Side-chain requirements for a minibinder against a betaproteobacterial monooxygenase

The site on this monooxygenase, from unclassified Betaproteobacteria, mixes a loop rich in proline and glutamine with helical surfaces bearing charged, polar and aliphatic groups. A binder has to cover the nonpolar parts without leaving the polar groups beside them buried and unpaired. All structures and binding outcomes described here are a prediction model's estimates, presumably reasonable but not measured.

Target sequence: MVVVQVLWPQPPQTPDQARAIAERSAPRFRGKPGLLSKHYLRERETGMGGGMYVWESRVAAEAHYNAEWRARMTAENGHEPQVRYFDVPLVVDNTRETVS

Starting 93-residue minibinder: SSSAADEKAEREKKEAKREFEAELRRLLRKLDRKEREYKRVAAALGAGSPAAQKVKREVGSTGFYIRMAPLLYEVQIELIEKKAEEEKRRHHH

Backbone model:
Amino acid sequence: MVVVQVLWPQPPQTPDQARAIAERSAPRFRGKPGLLSKHYLRERETGMGGGMYVWESRVAAEAHYNAEWRARMTAENGHEPQVRYFDVPLVVDNTRETVS
Amino acid sequence: SSSAADEKAEREKKEAKREFEAELRRLLRKLDRKEREYKRVAAALGAGSPAAQKVKREVGSTGFYIRMAPLLYEVQIELIEKKAEEEKRRHHH
């Protein structure tokens, strides 16, 4: 299991606008192979936004965040995305009442 | 009342349109300035120079914000309409 954080600058937007835009993109991530969950992120203080993704494996994550993806994101957004990988040694899930 | 909710929504949509048009004009003027700045810096210092690359990134980000502006406006209209429908529903019950 790996968590990946992807961020880039966003234009000013309200929380409701950010949710509405995120909802439009959500179908692209539903049922995506190897993706366990995505949290859409907006950082109020900096104007950065993007996602926190939970992947089954580092291989699946790296296949997604490849060089073609980086080039496309940079061209579309005008900024190279900030991408950080985190290994996940443990998960506590209070909704499912599990530790894994 | 239903008429009150609809009148409020129309005022909010007019304001959102004004804000969108003003923001889009601002961004288009900024893009024009940044493109001209890029041409000047690239001619003086080379397109590969750090200064030219910085301005090129600013051109790119301005272009992204221009593409986002109509989307942000469109979702704002949808949010206004949804709020008005919820107010009318609650008012009838």

The binder meets the target through its second helix. Binder Phe64, Tyr65, Arg67 and Met68 face the target segments around Pro11 and Asn77, while binder residues from Leu71 to Leu79 run along the target helix carrying Gln17, Ile21 and Arg24. Each step mutates the best design so far, called the template, and is compared with it. Mutations lie in the binder's second helix unless stated otherwise.

Step 1. G60A ranks about level with the template and is not kept. Binder Gly60 only grazes target Asn77 and Gly78, and alanine extends this light contact to Ala75 and Glu76. The methyl group apparently fits but buries little surface.

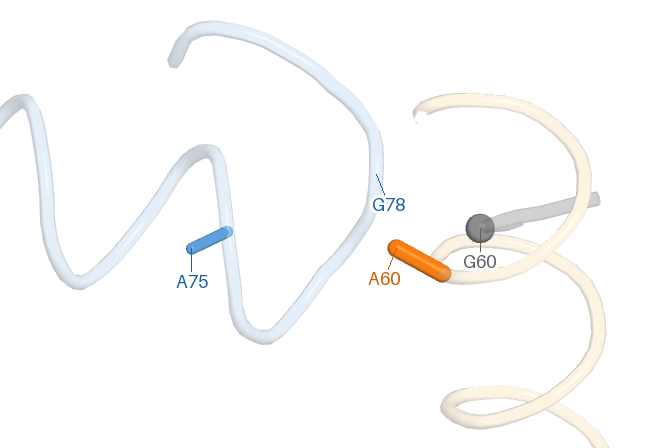
G60A near target Ala75 and Gly78, with the old side chain in gray, the new one in orange and target residues in blue. Dashes in these pictures mark polar contacts in a single prediction; the text goes by what most predictions agree on, which may be fewer bonds.

Step 2. V75T scores below the template and is dropped. Binder Val75 rests against target Gln17, Ala20, Ile21 and Arg24, whereas threonine keeps only Ala20. Since the side chains are similar in shape, the likely cost is placing a hydroxyl where a methyl group meets nonpolar surface.

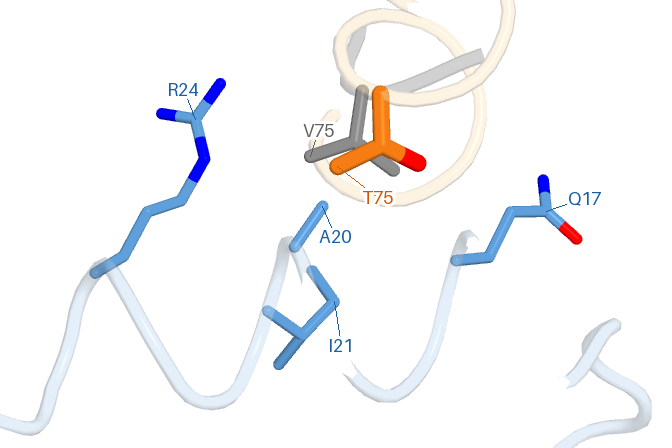
V75T with target Gln17, Ala20, Ile21 and Arg24.

Step 3. With R67E, L71N and L72V, computed binding goes down sharply, and the template stands. In the template, binder Arg67 hydrogen-bonds to the backbone of target Glu76, binder Leu71 covers target Ile21 and Arg24, and binder Leu72 lies against target Pro11, Gln13, Gln17 and Ile21. The mutant cannot be placed reliably, so its contacts are unknown. Losing a hydrogen-bond donor, bringing like charges together and shrinking the nonpolar face could each contribute.

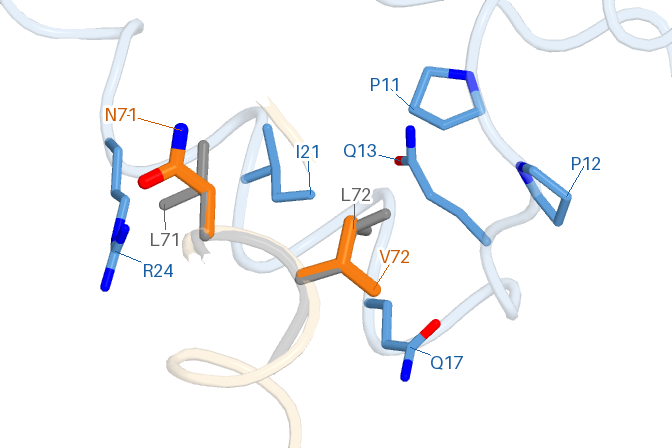
L72V and L71N with target Pro11, Gln13, Gln17, Ile21 and Arg24.

Step 4. K39R, G60A and M68W together rank higher and form the new template. Binder Met68 contacts only target Pro11, but the broad indole of Trp68 also reaches Gln10, Gln13 and Ile21, spanning the target's loop and helix. Nearby, binder Leu72 loses its packing and backbone hydrogen bond with target Gln17. Position 39, in the binder's first helix, makes no lasting contact, and G60A alone is neutral. Tryptophan is therefore the likeliest source of the gain, although it is not tested alone.

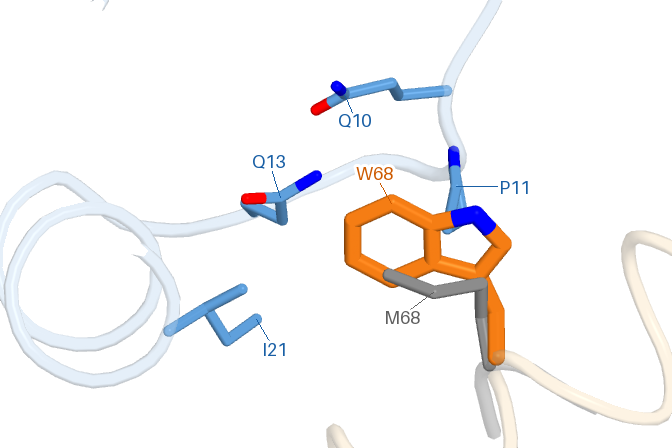
M68W with target Gln10, Pro11, Gln13 and Ile21.

Step 5. W68Y, L72N and E78D come out far behind in the prediction and are discarded. Binder Tyr68 retains only target Pro11, and binder Asn72 trades packing on target Pro11, Gln13 and Ile21 for a hydrogen bond to Gln13. Binder Asp78 preserves the salt bridge to target Arg24. Elsewhere, binder Phe64 gains target Pro11, but binder Leu71 loses target Ile21 and Arg24. The new contacts probably cannot repay the loss of nonpolar cover around Ile21.

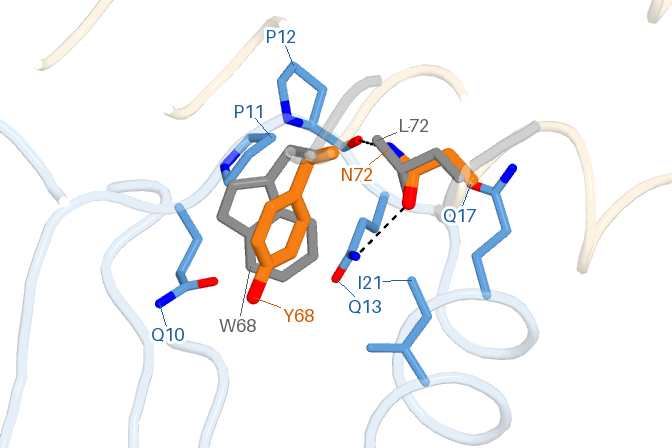
L72N and W68Y with target Gln10, Pro11, Gln13 and Ile21.

Step 6. F64P, L71Q and L79F score far below the template, which is retained. Before mutation, binder Phe64 sits against target Asn77 and His79, binder Leu71 against target Ile21 and Arg24, and binder Leu79 against target Asp16 and Gln17. No dependable arrangement emerges for the mutant. Proline removes an aromatic ring and may distort the helix, and glutamine makes a nonpolar contact polar, but the effects of the three mutations cannot be separated.

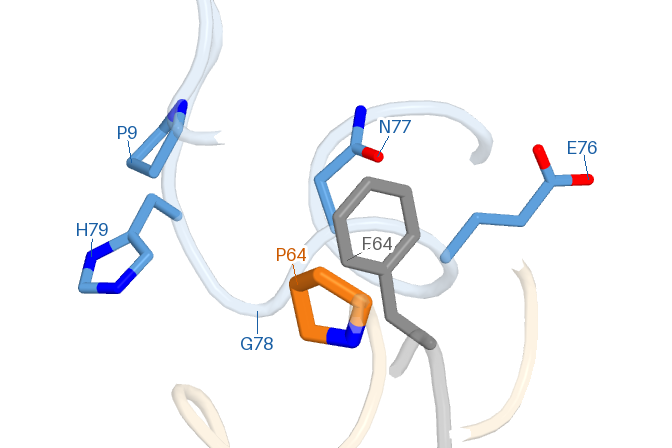
F64P with target Pro9, Glu76, Asn77, Gly78 and His79.

Step 7. With F64Y alone, computed binding goes up, and the mutation joins the template. Binder Tyr64 keeps the ring's contacts with target Asn77 and His79 and adds a hydrogen bond to the backbone of target Pro9. The added hydroxyl seems to help because it finds a polar partner without sacrificing packing.

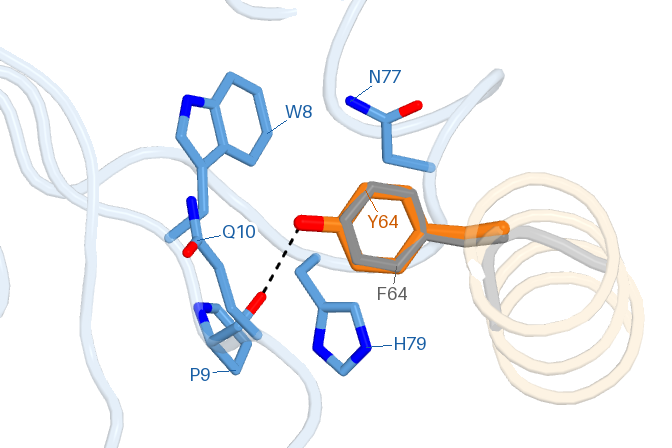
F64Y with target Trp8, Pro9, Gln10, Asn77 and His79.

Step 8. S1G, K8R and R57L leave the ranking essentially unchanged and are not adopted. Binder positions 1, at the chain's start, and 8, in the first helix, have no stable target contact before or after. Binder Arg57 only brushes target Gly78, while Leu57 settles against Thr74 and Gly78, and binder Ser61 also gains contact with Gly78. This extra packing at the rim brings no evident benefit.

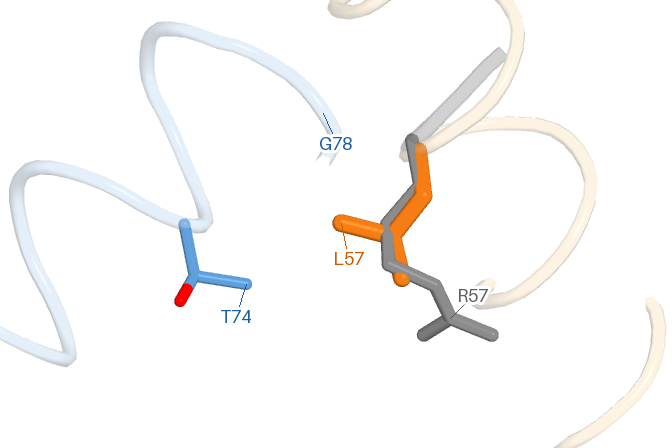
R57L with target Thr74 and Gly78.

Step 9. R57L by itself scores about the same as the template, which stays in place. Leucine again replaces arginine's glancing contact with closer packing on target Gly78, this time without Thr74. The result argues against a gain from leucine being masked by the other mutations in step 8.

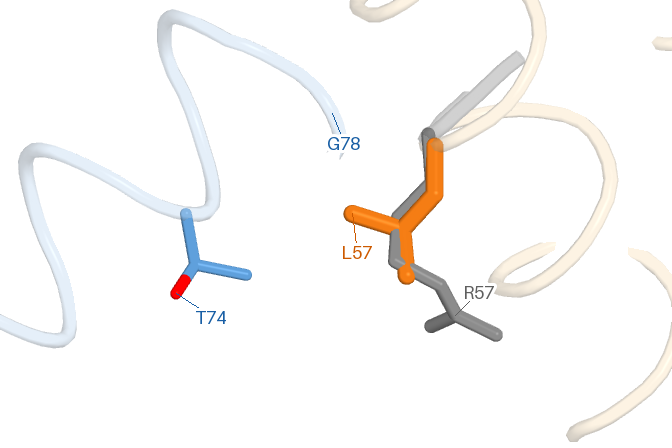
R57L beside target Thr74 and Gly78.

Step 10. Y64H, Q76M and E78D rank lower and are dropped. Binder His64 keeps the hydrogen bond to target Pro9 and adds one to Asn77, but no longer lies against His79, and binder Arg67 loses its own bond to Asn77. Binder Gln76 hydrogen-bonds to target Gln17, which methionine merely skims. Binder Asp78 still pairs with target Arg24, so the smaller ring and the lost hydrogen bonds are the more plausible causes.

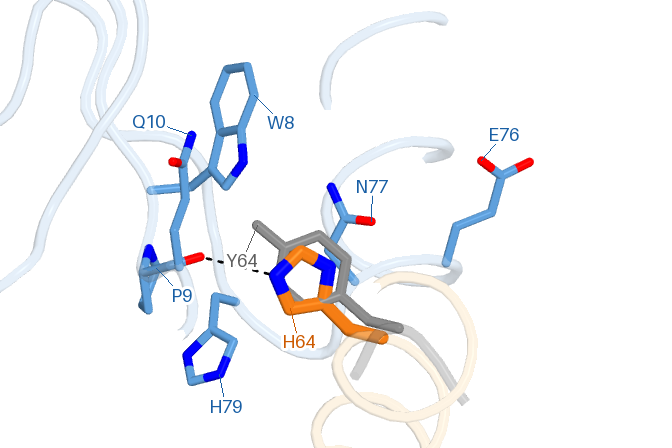
Y64H with target Pro9, Asn77 and His79.

Step 11. R57H, A60L and Y65L send computed binding far down, and none is kept. Binder His57, like arginine, only grazes target Gly78, and binder Leu60 gains no firm contact along target Thr74 to Gly78 despite its bulk. Binder Leu65 holds target Pro11 but loses Gln10. Neighbouring contacts also shift: binder Ser61 and Tyr64 stop packing against target His79, and binder Arg67 loses its bond to target Asn77. A new hydrogen bond from Tyr64 to target Trp8 and packing of Arg67 on target Glu76 do not compensate. Crowding at position 60 or loss of the ring at 65 may unsettle this end of the helix.

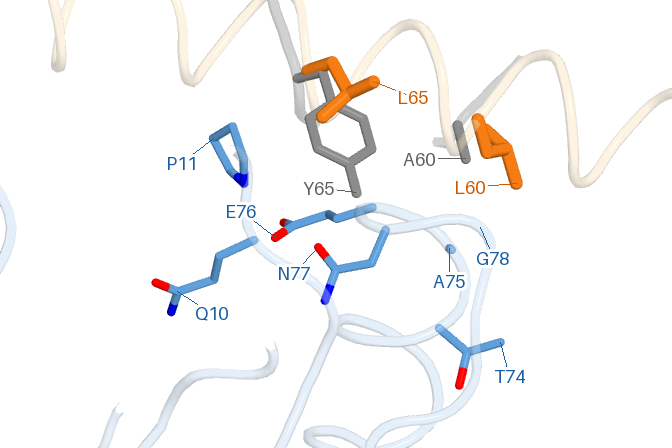
A60L and Y65L with target Gln10, Pro11 and Thr74 through Gly78.

Step 12. R57L, P70F and E78D come out ahead in the prediction, and all enter the template. Binder Leu57 lies against target Thr74 and Gly78, and binder Asp78 maintains the salt bridge to target Arg24. Binder Ser61 gains target Gly78, while binder Leu72 exchanges target Gln13 for Gln17. Neither residue at position 70 has a persistent target contact. Because R57L alone is neutral, the contacts do not readily explain the gain. Removing a proline may regularize the binding helix, but no variant isolates this.

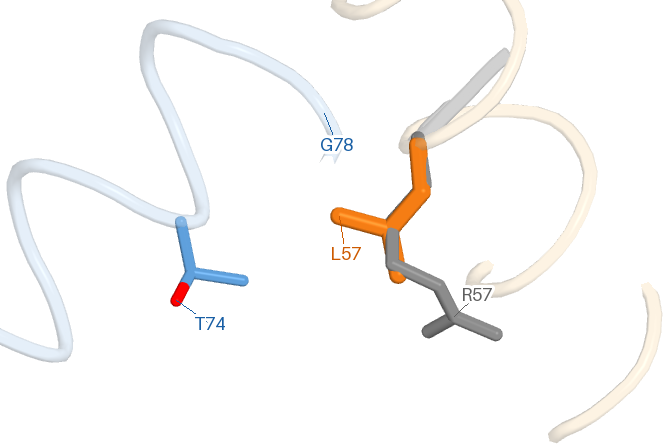
R57L shown with target Thr74 and Gly78.

Step 13. E74D ranks alongside the template and is not carried forward. Binder Glu74 both leans on target Arg24 and forms a salt bridge with it, while the shorter aspartate keeps only the bridge. Charge pairing appears to matter more here than side-chain length.

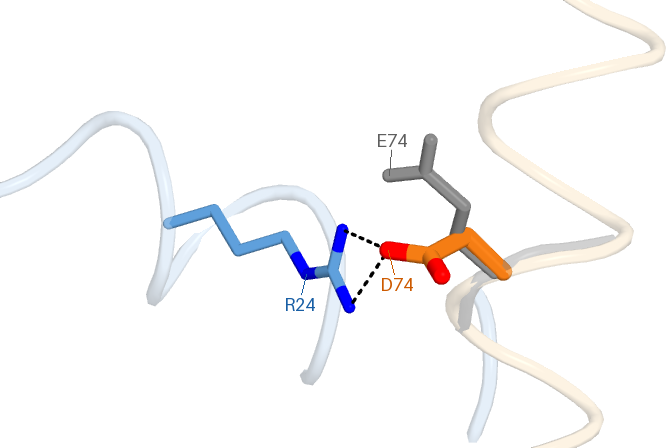
E74D with target Arg24.

Step 14. With E35L, computed binding holds about steady, and the template is unchanged. Position 35 lies in the binder's first helix, where neither glutamate nor leucine engages the target consistently, which presumably explains the tolerance.

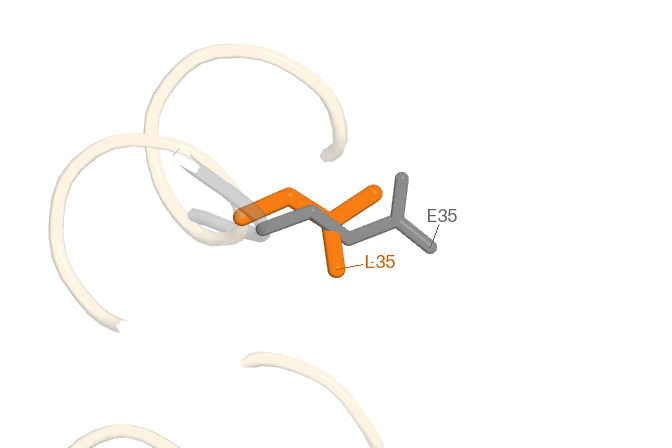
E35L, with no target residue close enough to be drawn.

Step 15. Y65F scores on a par with the template, so tyrosine stays. Binder Phe65 preserves the contacts with target Gln10 and Pro11 and adds Pro9. Unlike at position 64, the hydroxyl seems dispensable, suggesting that the ring does the work against this loop.

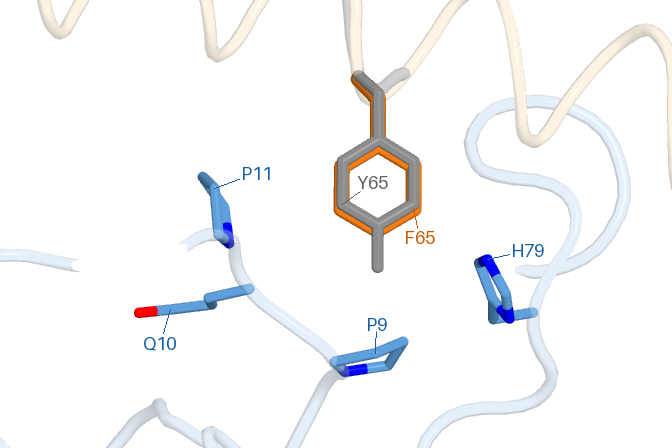
Y65F with target Pro9, Gln10, Pro11 and His79.

Step 16. L57K, L72D and E74L rank far lower and are rejected. Binder Lys57 only brushes target Thr74, Gly78 and Glu80, and binder Ser61 loses Gly78. Binder Asp72 gives up leucine's packing on target Pro11, Gln17 and Ile21 for a hydrogen bond to Gln13. Binder Leu74 forfeits the salt bridge and hardly reaches target Arg24. Placing a charge in the nonpolar centre while removing one beside Arg24 probably accounts for much of the decline.

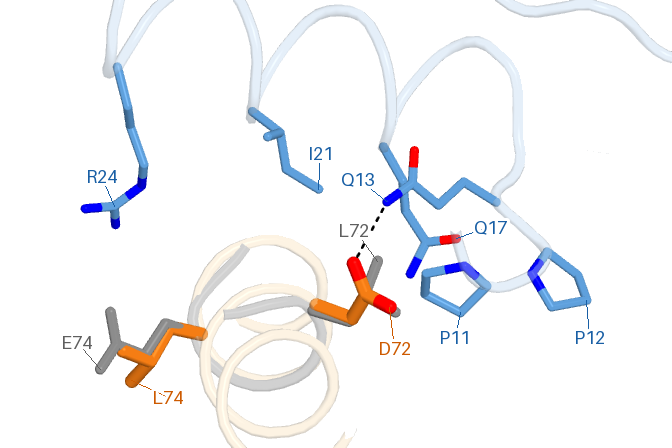
L72D and E74L with target Pro11, Gln13, Gln17, Ile21 and Arg24.

The best design overall is the template from step 12, which ranks far higher than the start. It carries K39R, R57L, G60A, F64Y, M68W, P70F and E78D, and its interface is predicted with confidence.

Final sequence: SSSAADEKAEREKKEAKREFEAELRRLLRKLDRKEREYRRVAAALGAGSPAAQKVKLEVASTGYYIRWAFLLYEVQIDLIEKKAEEEKRRHHH

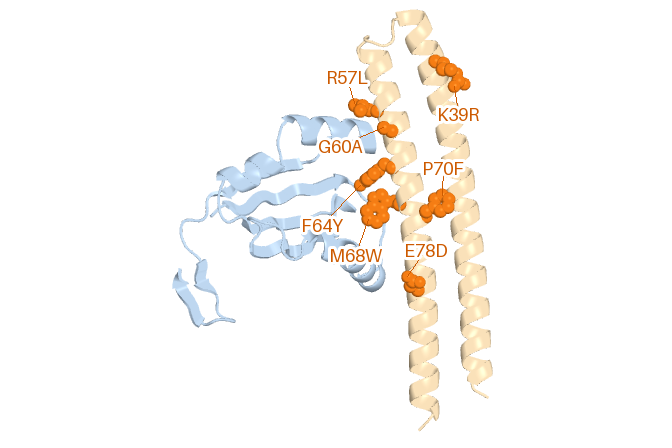
The whole final complex, with the target in pale blue, the binder in pale orange and side chains that differ from the start as orange spheres.

Against this target, the predictions favor a helix with a nonpolar centre and paired polar groups around it. In the centre, binder Trp68 spans target Pro11 and Ile21, supported by the aliphatic binder residues Leu71, Leu72 and Val75. Binder position 64 favors tyrosine, which reaches the backbone of target Pro9, while position 65 accepts tyrosine or phenylalanine. Acidic residues of either length at binder positions 74 and 78 pair with target Arg24, and binder Ser61, Arg67 and Gln76 hydrogen-bond to target His79, Asn77 and Gln17, respectively.

The predictions disfavor threonine in place of valine at binder position 75. On the less direct evidence of combined mutations, they also disfavor smaller or polar residues at 71 and 72, proline within the binding helix, bulk at 60, loss of the ring at 65 and loss of the acid at 74. A new hydrogen bond is favored where it adds to existing packing, whereas designs that trade packing for one rank lower.